Designing a nanobody against the histidine utilization repressor

Our target is the histidine utilization repressor, a bacterial protein that regulates the genes for breaking down histidine. The site combines a largely hydrophobic stretch of strand with neighboring loops rich in acidic and polar residues. All the structures and binding effects we discuss are computed, and none has been measured.

Here is the target: MWTVTSVAIDESDVASLYRARGHESAPAYQRVKNLIAEQIVSGRWPEGDQLPSENQLVNSLGLSRMTVNRALRELSADGLVVRLMGVGTFVAERKVSSALFEVRNIADEVTHRGHRHRSEVDFLRAEPAEAIIAHQLGVPEGSPVFHSRVVHFEDDLAIQVEDRHVSPEIAPEYLDQDFTAQTPNNYLMSVAPLGRGEHVVESVLATADECRLLGIGEAEPCLLIHRRTWSEGRLVSTARLVHPGSRYRLEGTFETQ

And here is the starting nanobody: QVQLVESGGGLVQAGDSLRLSCAASGRLSSLLVMGWFRQAPGKERERVASINLRTGATDYADSVKGRFTISRDNAKRTLYLQMNTLKPEDTAVYYCAAFTFSGIAYWGQGTQVTVSS

Backbone model:
Amino acid sequence: MWTVTSVAIDESDVASLYRARGHESAPAYQRVKNLIAEQIVSGRWPEGDQLPSENQLVNSLGLSRMTVNRALRELSADGLVVRLMGVGTFVAERKVSSALFEVRNIADEVTHRGHRHRSEVDFLRAEPAEAIIAHQLGVPEGSPVFHSRVVHFEDDLAIQVEDRHVSPEIAPEYLDQDFTAQTPNNYLMSVAPLGRGEHVVESVLATADECRLLGIGEAEPCLLIHRRTWSEGRLVSTARLVHPGSRYRLEGTFETQ
Amino acid sequence: QVQLVESGGGLVQAGDSLRLSCAASGRLSSLLVMGWFRQAPGKERERVASINLRTGATDYADSVKGRFTISRDNAKRTLYLQMNTLKPEDTAVYYCAAFTFSGIAYWGQGTQVTVSS
């Protein structure tokens, strides 16, 4: 005999979480998605736990069935829940579905999840390229490069430190930009349209500075994406993108044909 | 990938008990939920009972609460349905079902339960 009562997700707790997010400008279905996604990603709702029913969510949140159904359907498409017909909706298995084929704007990723993006600029300056950066950008060591470090937040939780070096030849006005108003990726796409991208994904421990910027302990595993981008055959940027493993994942879907 | 074989059905009288068994084989590690469904003639298939394989939590249709008990034996890879105080309304083909984390459903061939008054 075994019954586990300690993992029940209570619709009254969901209602409280939803009210706490009432300041968001996103549509109602997106706010529902975001609250559920936050609980799943944080680990507060472990994989295999059952969500409240559609009826319970409708009643507890005061939302239409269509709104709740849309949120659950999109969470399922995003791989965060699995809907079992005639049974219920459950937290999905946490498998990394890594897709190395896209150069995405982190702000768009956050807003697509229905969350608020903001950024803080640690620094933005010109400097001589160290050997590694010079190699990655295809320039002589010591060449001037633009260097930015930006921290990206999802609902005031730090999710990425973006440490980027940029070609001054390709983006001469990079230092003039306000990266609290737009992301470096968005700016670079506007002046140097993407022709080729390269991702190398690694598991790392963040540097001391990155831990401070992200608000994490030194032992927290992080997902590192090394990204290089080209426009019209020329190297534009090389970036170190560091994400706490508890706050971010890479995922993608492909067809087998 | 997953095979389910039901047994234990039969003809019984109202008030009797019956225990259904479902032997599971194949790739079981991907399963999230197992359960019992039933389909009476001219009616849609309905859930009777289910068990979350990760948490052990059980769920029952209102019509069977207090009379039916779902359980499993991990060592034997067997799911059970203990049906007590059977009623003619419980007459149906009973199916074992298993659901994966990816939403794929596997079904047994069913076992007939007939409850006569």

Numbering runs sequentially along each chain, without an antibody scheme. At the start, the nanobody's Leu32 and Val33 in CDR1 and Phe99 in CDR3 together cover the target's Leu84, Val87 and Phe90. In CDR2, Asn52 hydrogen-bonds to the backbone of target Gly48, and Arg54 forms a salt bridge with target Glu47. Each round modifies the current lead, the best design so far, and is compared with it.

We begin in CDR3 with F101Y, which is predicted to bind worse. Phenylalanine rests against the target's Gly48, Ala92 and Glu93, whereas tyrosine keeps only Glu93. The added hydroxyl may be awkward to accommodate against these loops. The starting design remains the current lead.

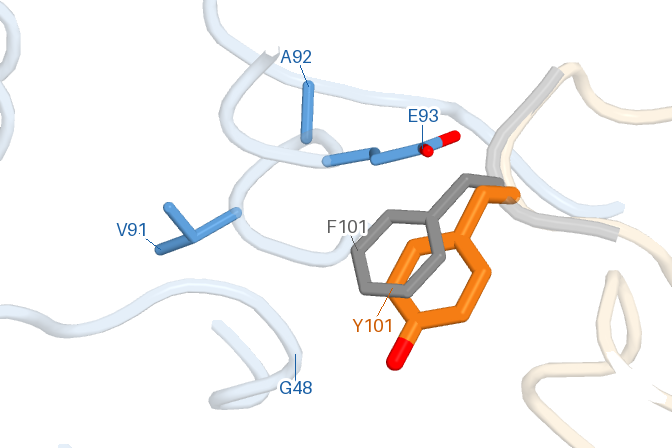
F101Y beside target Gly48, Ala92 and Glu93, with the old side chain in gray, the new one in orange and target residues in blue. The close-ups each come from a single predicted structure, whose polar contacts are dashed; the description keeps to bonds found in a majority of the models.

Round two combines S29Y, V33Q, N52I and F99R, and is predicted to bind far more weakly. No reliable pose emerges, so we can only reason from the old contacts. Val33 and Phe99 covered the target's hydrophobic strand residues, a poor setting for an amide or a charge, and isoleucine cannot make Asn52's side-chain hydrogen bond. We cannot separate these effects, and the set is dropped.

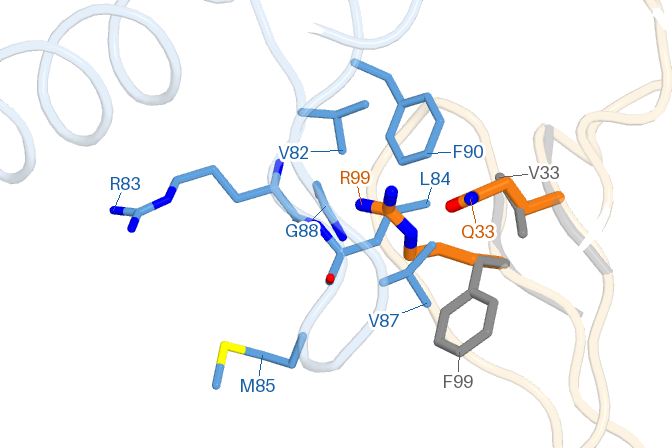
F99R and V33Q laid onto the earlier pose, near target Leu84, Val87 and Phe90.

Next comes F101W, and it is predicted to be beneficial. Tryptophan keeps phenylalanine's contacts and also reaches target Glu47, while the nanobody's Arg54 gains a hydrogen bond to that glutamate's backbone. The larger ring plausibly spans the two loops more fully. This becomes the current lead.

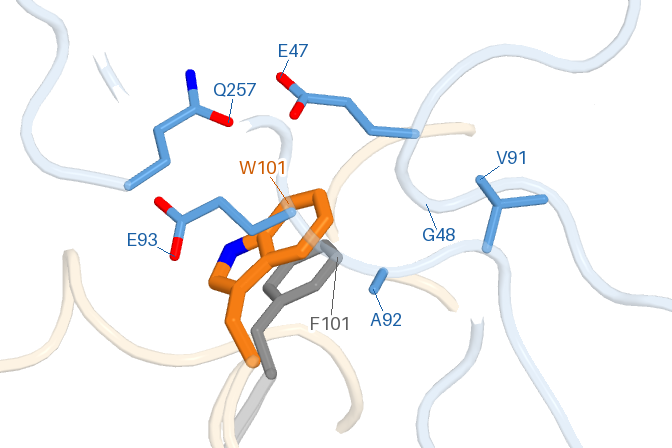
F101W with target Glu47, Gly48, Ala92 and Glu93.

Round four brings S50I, N52T and A57H into CDR2, and the trio is predicted to stabilize the complex. Where serine only grazed target Val87, Ile50 packs against both Val87 and Phe90. Thr52 trades asparagine's hydrogen bond for contact with Phe90. His57, replacing an alanine that hardly reached the target, meets Ala8 and hydrogen-bonds to Gln50.

The pose shifts as well. The nanobody's Leu32 gains target Val82, and its framework Arg47 bonds to the backbone of target Val87. Meanwhile, Val33 leaves Leu84 and Val87, and Arg54 loses its new backbone bond. Better coverage of the hydrophobic patch is a reasonable explanation, but the credit belongs to the group, and all three are carried forward.

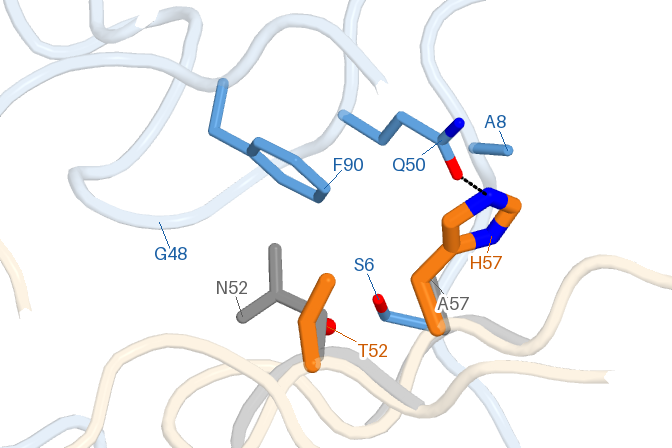
A57H and N52T near target Ala8, Gln50 and Phe90, with the old binder laid onto the new pose.

With S29M, L32Y and G56D, the design is predicted to bind much worse. It has no dependable pose. Ser29 made no steady contact and Gly56 only brushed target Ser6, but Leu32 sat against target Gly48, Val82 and Phe90. Tyrosine may be too large there, though the other substitutions could also contribute. The current lead stands.

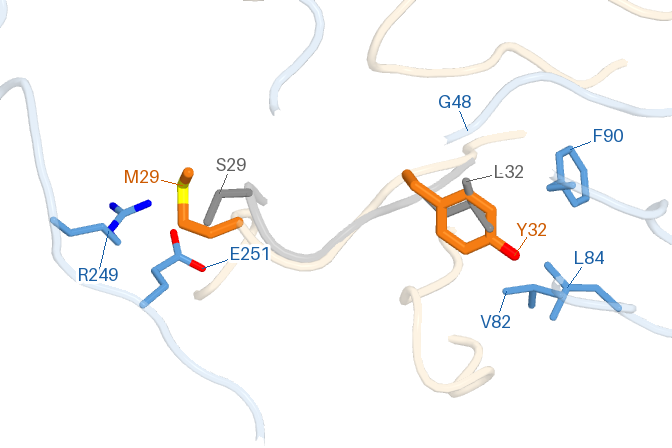
L32Y and S29M laid onto the earlier pose, with target Gly48, Val82 and Phe90.

Round six is the reversal W101F, which is predicted to be neutral. Phenylalanine gives up target Glu47 but holds Gly48, Ala92 and Glu93. Tryptophan's earlier advantage may have depended on the previous pose, with its extra Arg54 hydrogen bond. The current lead keeps Trp101.

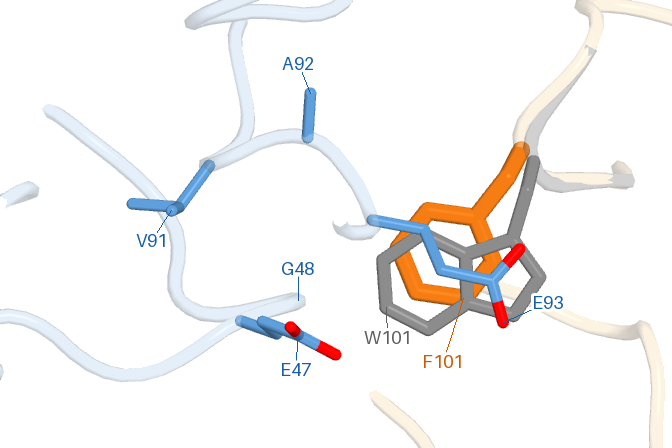
W101F with target Glu47, Gly48, Ala92 and Glu93.

The CDR2 substitutions R54P, T55V and G56F are together predicted to be deleterious. Proline gives up Arg54's salt bridges, which by now involve both Glu47 and Glu93 of the target. Valine resembles threonine in shape but lacks the hydroxyl to bond with target Asp49, and Phe56 merely skims target Trp2 and Val4. Elsewhere, Leu32 loses target Val82 and Asp59 stops packing against target Gln50. Stripping polar partners from an acidic surface probably costs something, and none of this is kept.

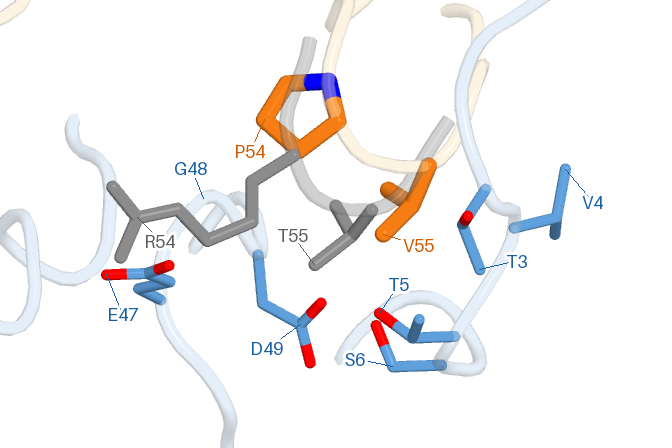
T55V and R54P near target Ser6, Glu47, Gly48 and Asp49.

In round eight, S30G, T55S, D59T and G103A give a design that is predicted to bind more tightly. The pose moves again. Ser55 preserves the hydrogen bond to target Asp49 and adds a backbone bond to target Ser6. Thr59 still bonds to target Gln50, although the nanobody's His57 lets go of it. Position 30 remains without steady contact, and position 103 still only grazes target Leu84. The new bond may help, as may removing a negative charge near an acidic site, but neither is tested alone. All four enter the current lead.

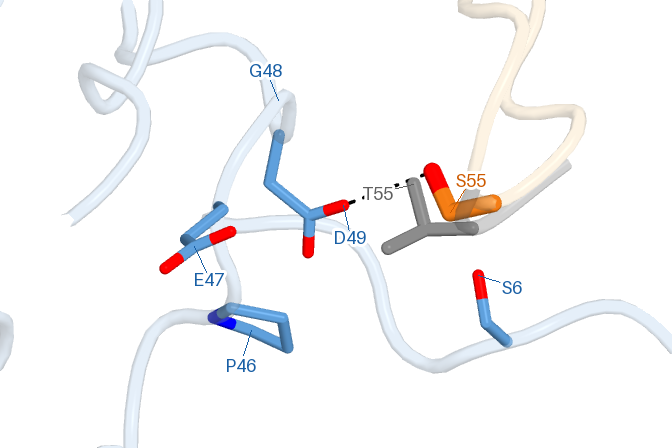
T55S with target Ser6, Gly48 and Asp49.

T52Y on its own is predicted to destabilize the complex severely. Threonine was tucked against target Phe90, and with tyrosine no convincing pose is found. The likely reading is that there is too little room for an aromatic ring. Thr52 stays.

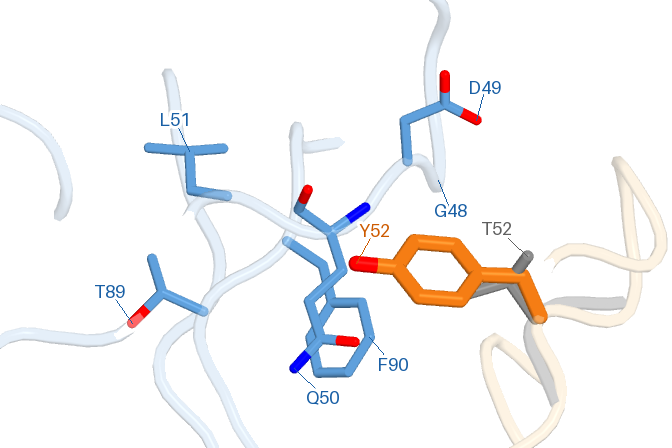
T52Y laid onto the earlier pose, near target Gly48, Gln50 and Phe90.

Round ten tries T52Q, R54Y and S102H, and is predicted to bind far worse. Gln52 still touches target Phe90, and Tyr54 packs and hydrogen-bonds with target Glu47, but the salt bridges are gone. Position 102 makes no steady contact either way. In the shifted pose, Val33 regains target Leu84, while Leu32 loses Val82, Ile50 loses Phe90, and Arg47 no longer packs on Val87. Both charge pairing and packing seem to suffer, and the set is discarded.

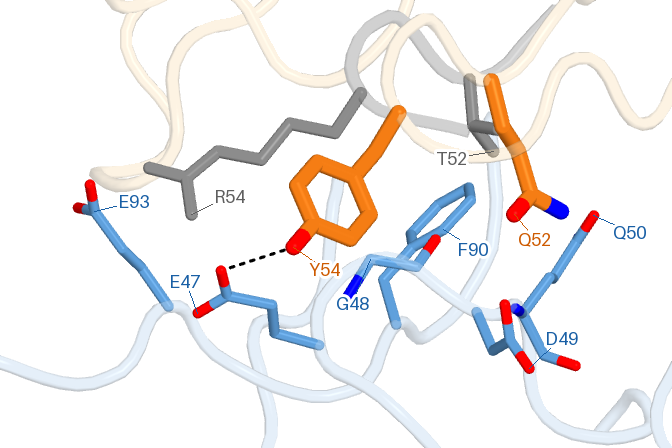
R54Y and T52Q with target Glu47, Phe90 and Glu93.

For V33E, T52Y, T59V and A103L, the predicted effect is strongly deleterious. There is no trustworthy pose, and the tyrosine alone was enough to cause that before. Glu33 would also put a charge near target Phe90, and Val59 cannot bond to target Gln50, but we learn little about either. The current lead is unchanged.

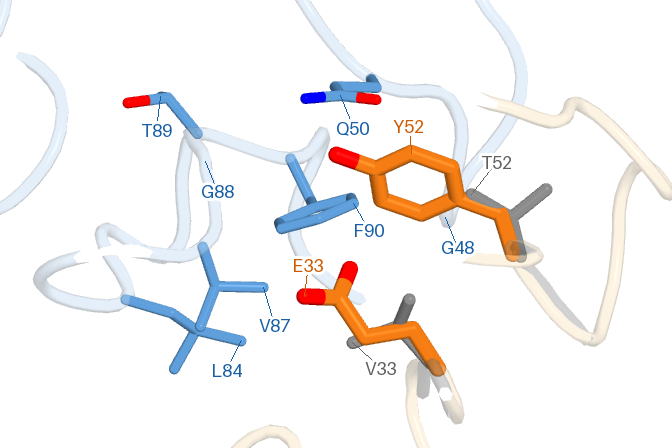
T52Y and V33E laid onto the earlier pose, near target Gln50, Val87 and Phe90.

I104Q, in CDR3, is predicted to make essentially no difference. Neither side chain makes steady contact with the target, which probably explains why a polar residue is tolerated. Ile104 is retained.

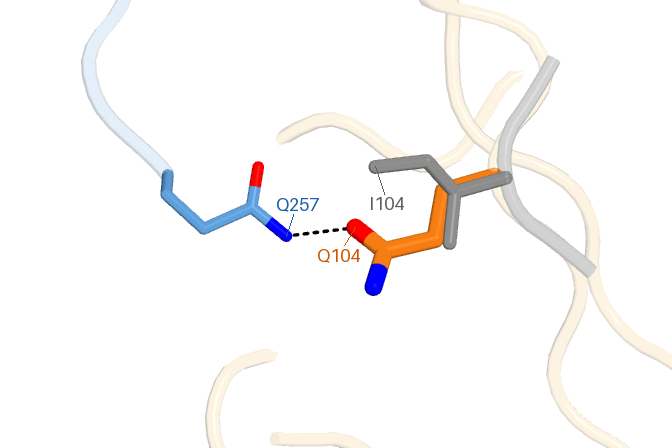
I104Q with target Gln257.

Round thirteen makes L32I, T52S, R54P and T59V, and the result is predicted to bind much more weakly. Ile32 keeps target Gly48 and Phe90 but misses Val82. Ser52 exchanges Phe90 for a hydrogen bond to the Gly48 backbone, Pro54 forfeits the salt bridges, and Val59 loses the bond to target Gln50. Val33 recovers target Leu84, apparently too little to compensate, and the variant is set aside.

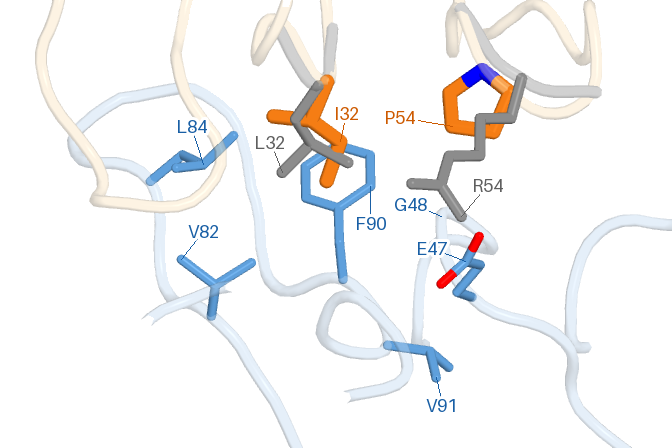
L32I and R54P near target Glu47, Gly48, Val82 and Phe90, with the old binder laid onto the new pose.

The combination I50S, T52I and A103E is predicted to destabilize the complex greatly. Yet there are new contacts: Glu103 packs against target Val82 and Leu84 and bonds to the backbone of Arg83, Val33 reaches Leu84, and Arg54 packs on Glu47. Ile52 also keeps target Phe90. However, Ser50 gives up isoleucine's packing, Leu32 loses target Gly48 and Val82, and framework Phe37 loses target Val87. The added contacts probably cannot offset the weakened hydrophobic center, so the current lead stays.

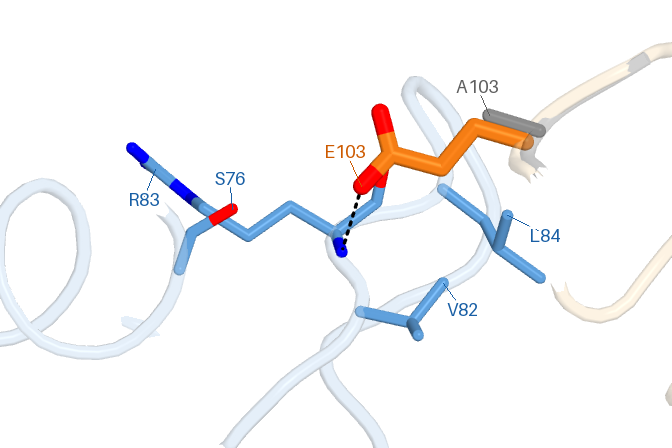
A103E with target Val82, Arg83 and Leu84.

Round fifteen introduces G30S, V33Q, T59D and W101F, which are predicted to be highly deleterious. No credible pose is found. Three of these restore residues present in earlier leads, so suspicion falls on Gln33, a polar replacement for the valine against target Phe90. That remains an inference, since V33Q is never tested alone.

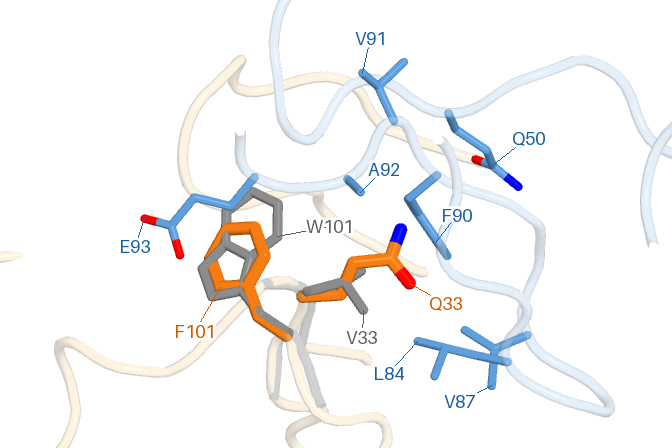
W101F and V33Q laid onto the earlier pose, near target Phe90, Ala92 and Glu93.

The best design overall comes from round eight and carries S30G, S50I, N52T, T55S, A57H, D59T, F101W and G103A. It is predicted to bind far better than the starting nanobody, with a confidently modelled interface.

Its sequence is: QVQLVESGGGLVQAGDSLRLSCAASGRLSGLLVMGWFRQAPGKERERVAIITLRSGHTTYADSVKGRFTISRDNAKRTLYLQMNTLKPEDTAVYYCAAFTWSAIAYWGQGTQVTVSS

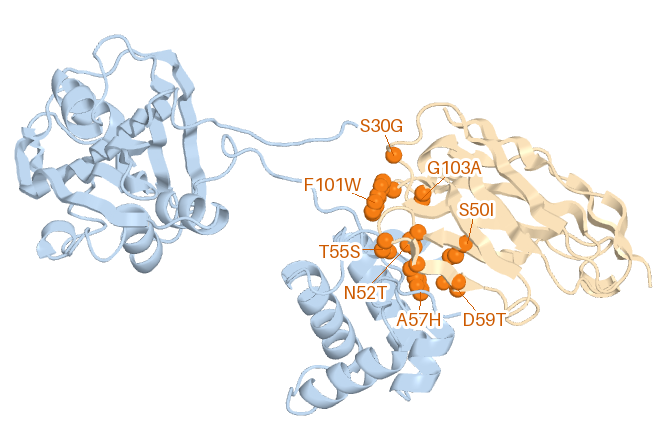
The final complex, with the target in pale blue, the binder in pale orange and side chains that differ from the start as orange spheres.

So what does this target want? The predictions favor hydrophobic coverage of its Val82, Leu84, Val87 and Phe90, supplied by the nanobody's Leu32, Val33, Ile50 and Phe99, with framework Phe37 and Arg47 against Val87. They favor a compact threonine at nanobody position 52 and tryptophan or phenylalanine at 101. Around that center, they favor Arg54 pairing with target Glu47 and Glu93, and small hydroxyl side chains at 55 and 59 bonding to target Asp49 and Gln50, with His57 against target Ala8.

The clearest predicted liabilities are tyrosine at nanobody positions 52 and 101, each tested alone. With less certainty, because the substitutions came in groups, the predictions also argue against polar residues at 33 and 99, shrinking Ile50, replacing Leu32 or Arg54, and removing the hydrogen-bonding groups at 55 and 59.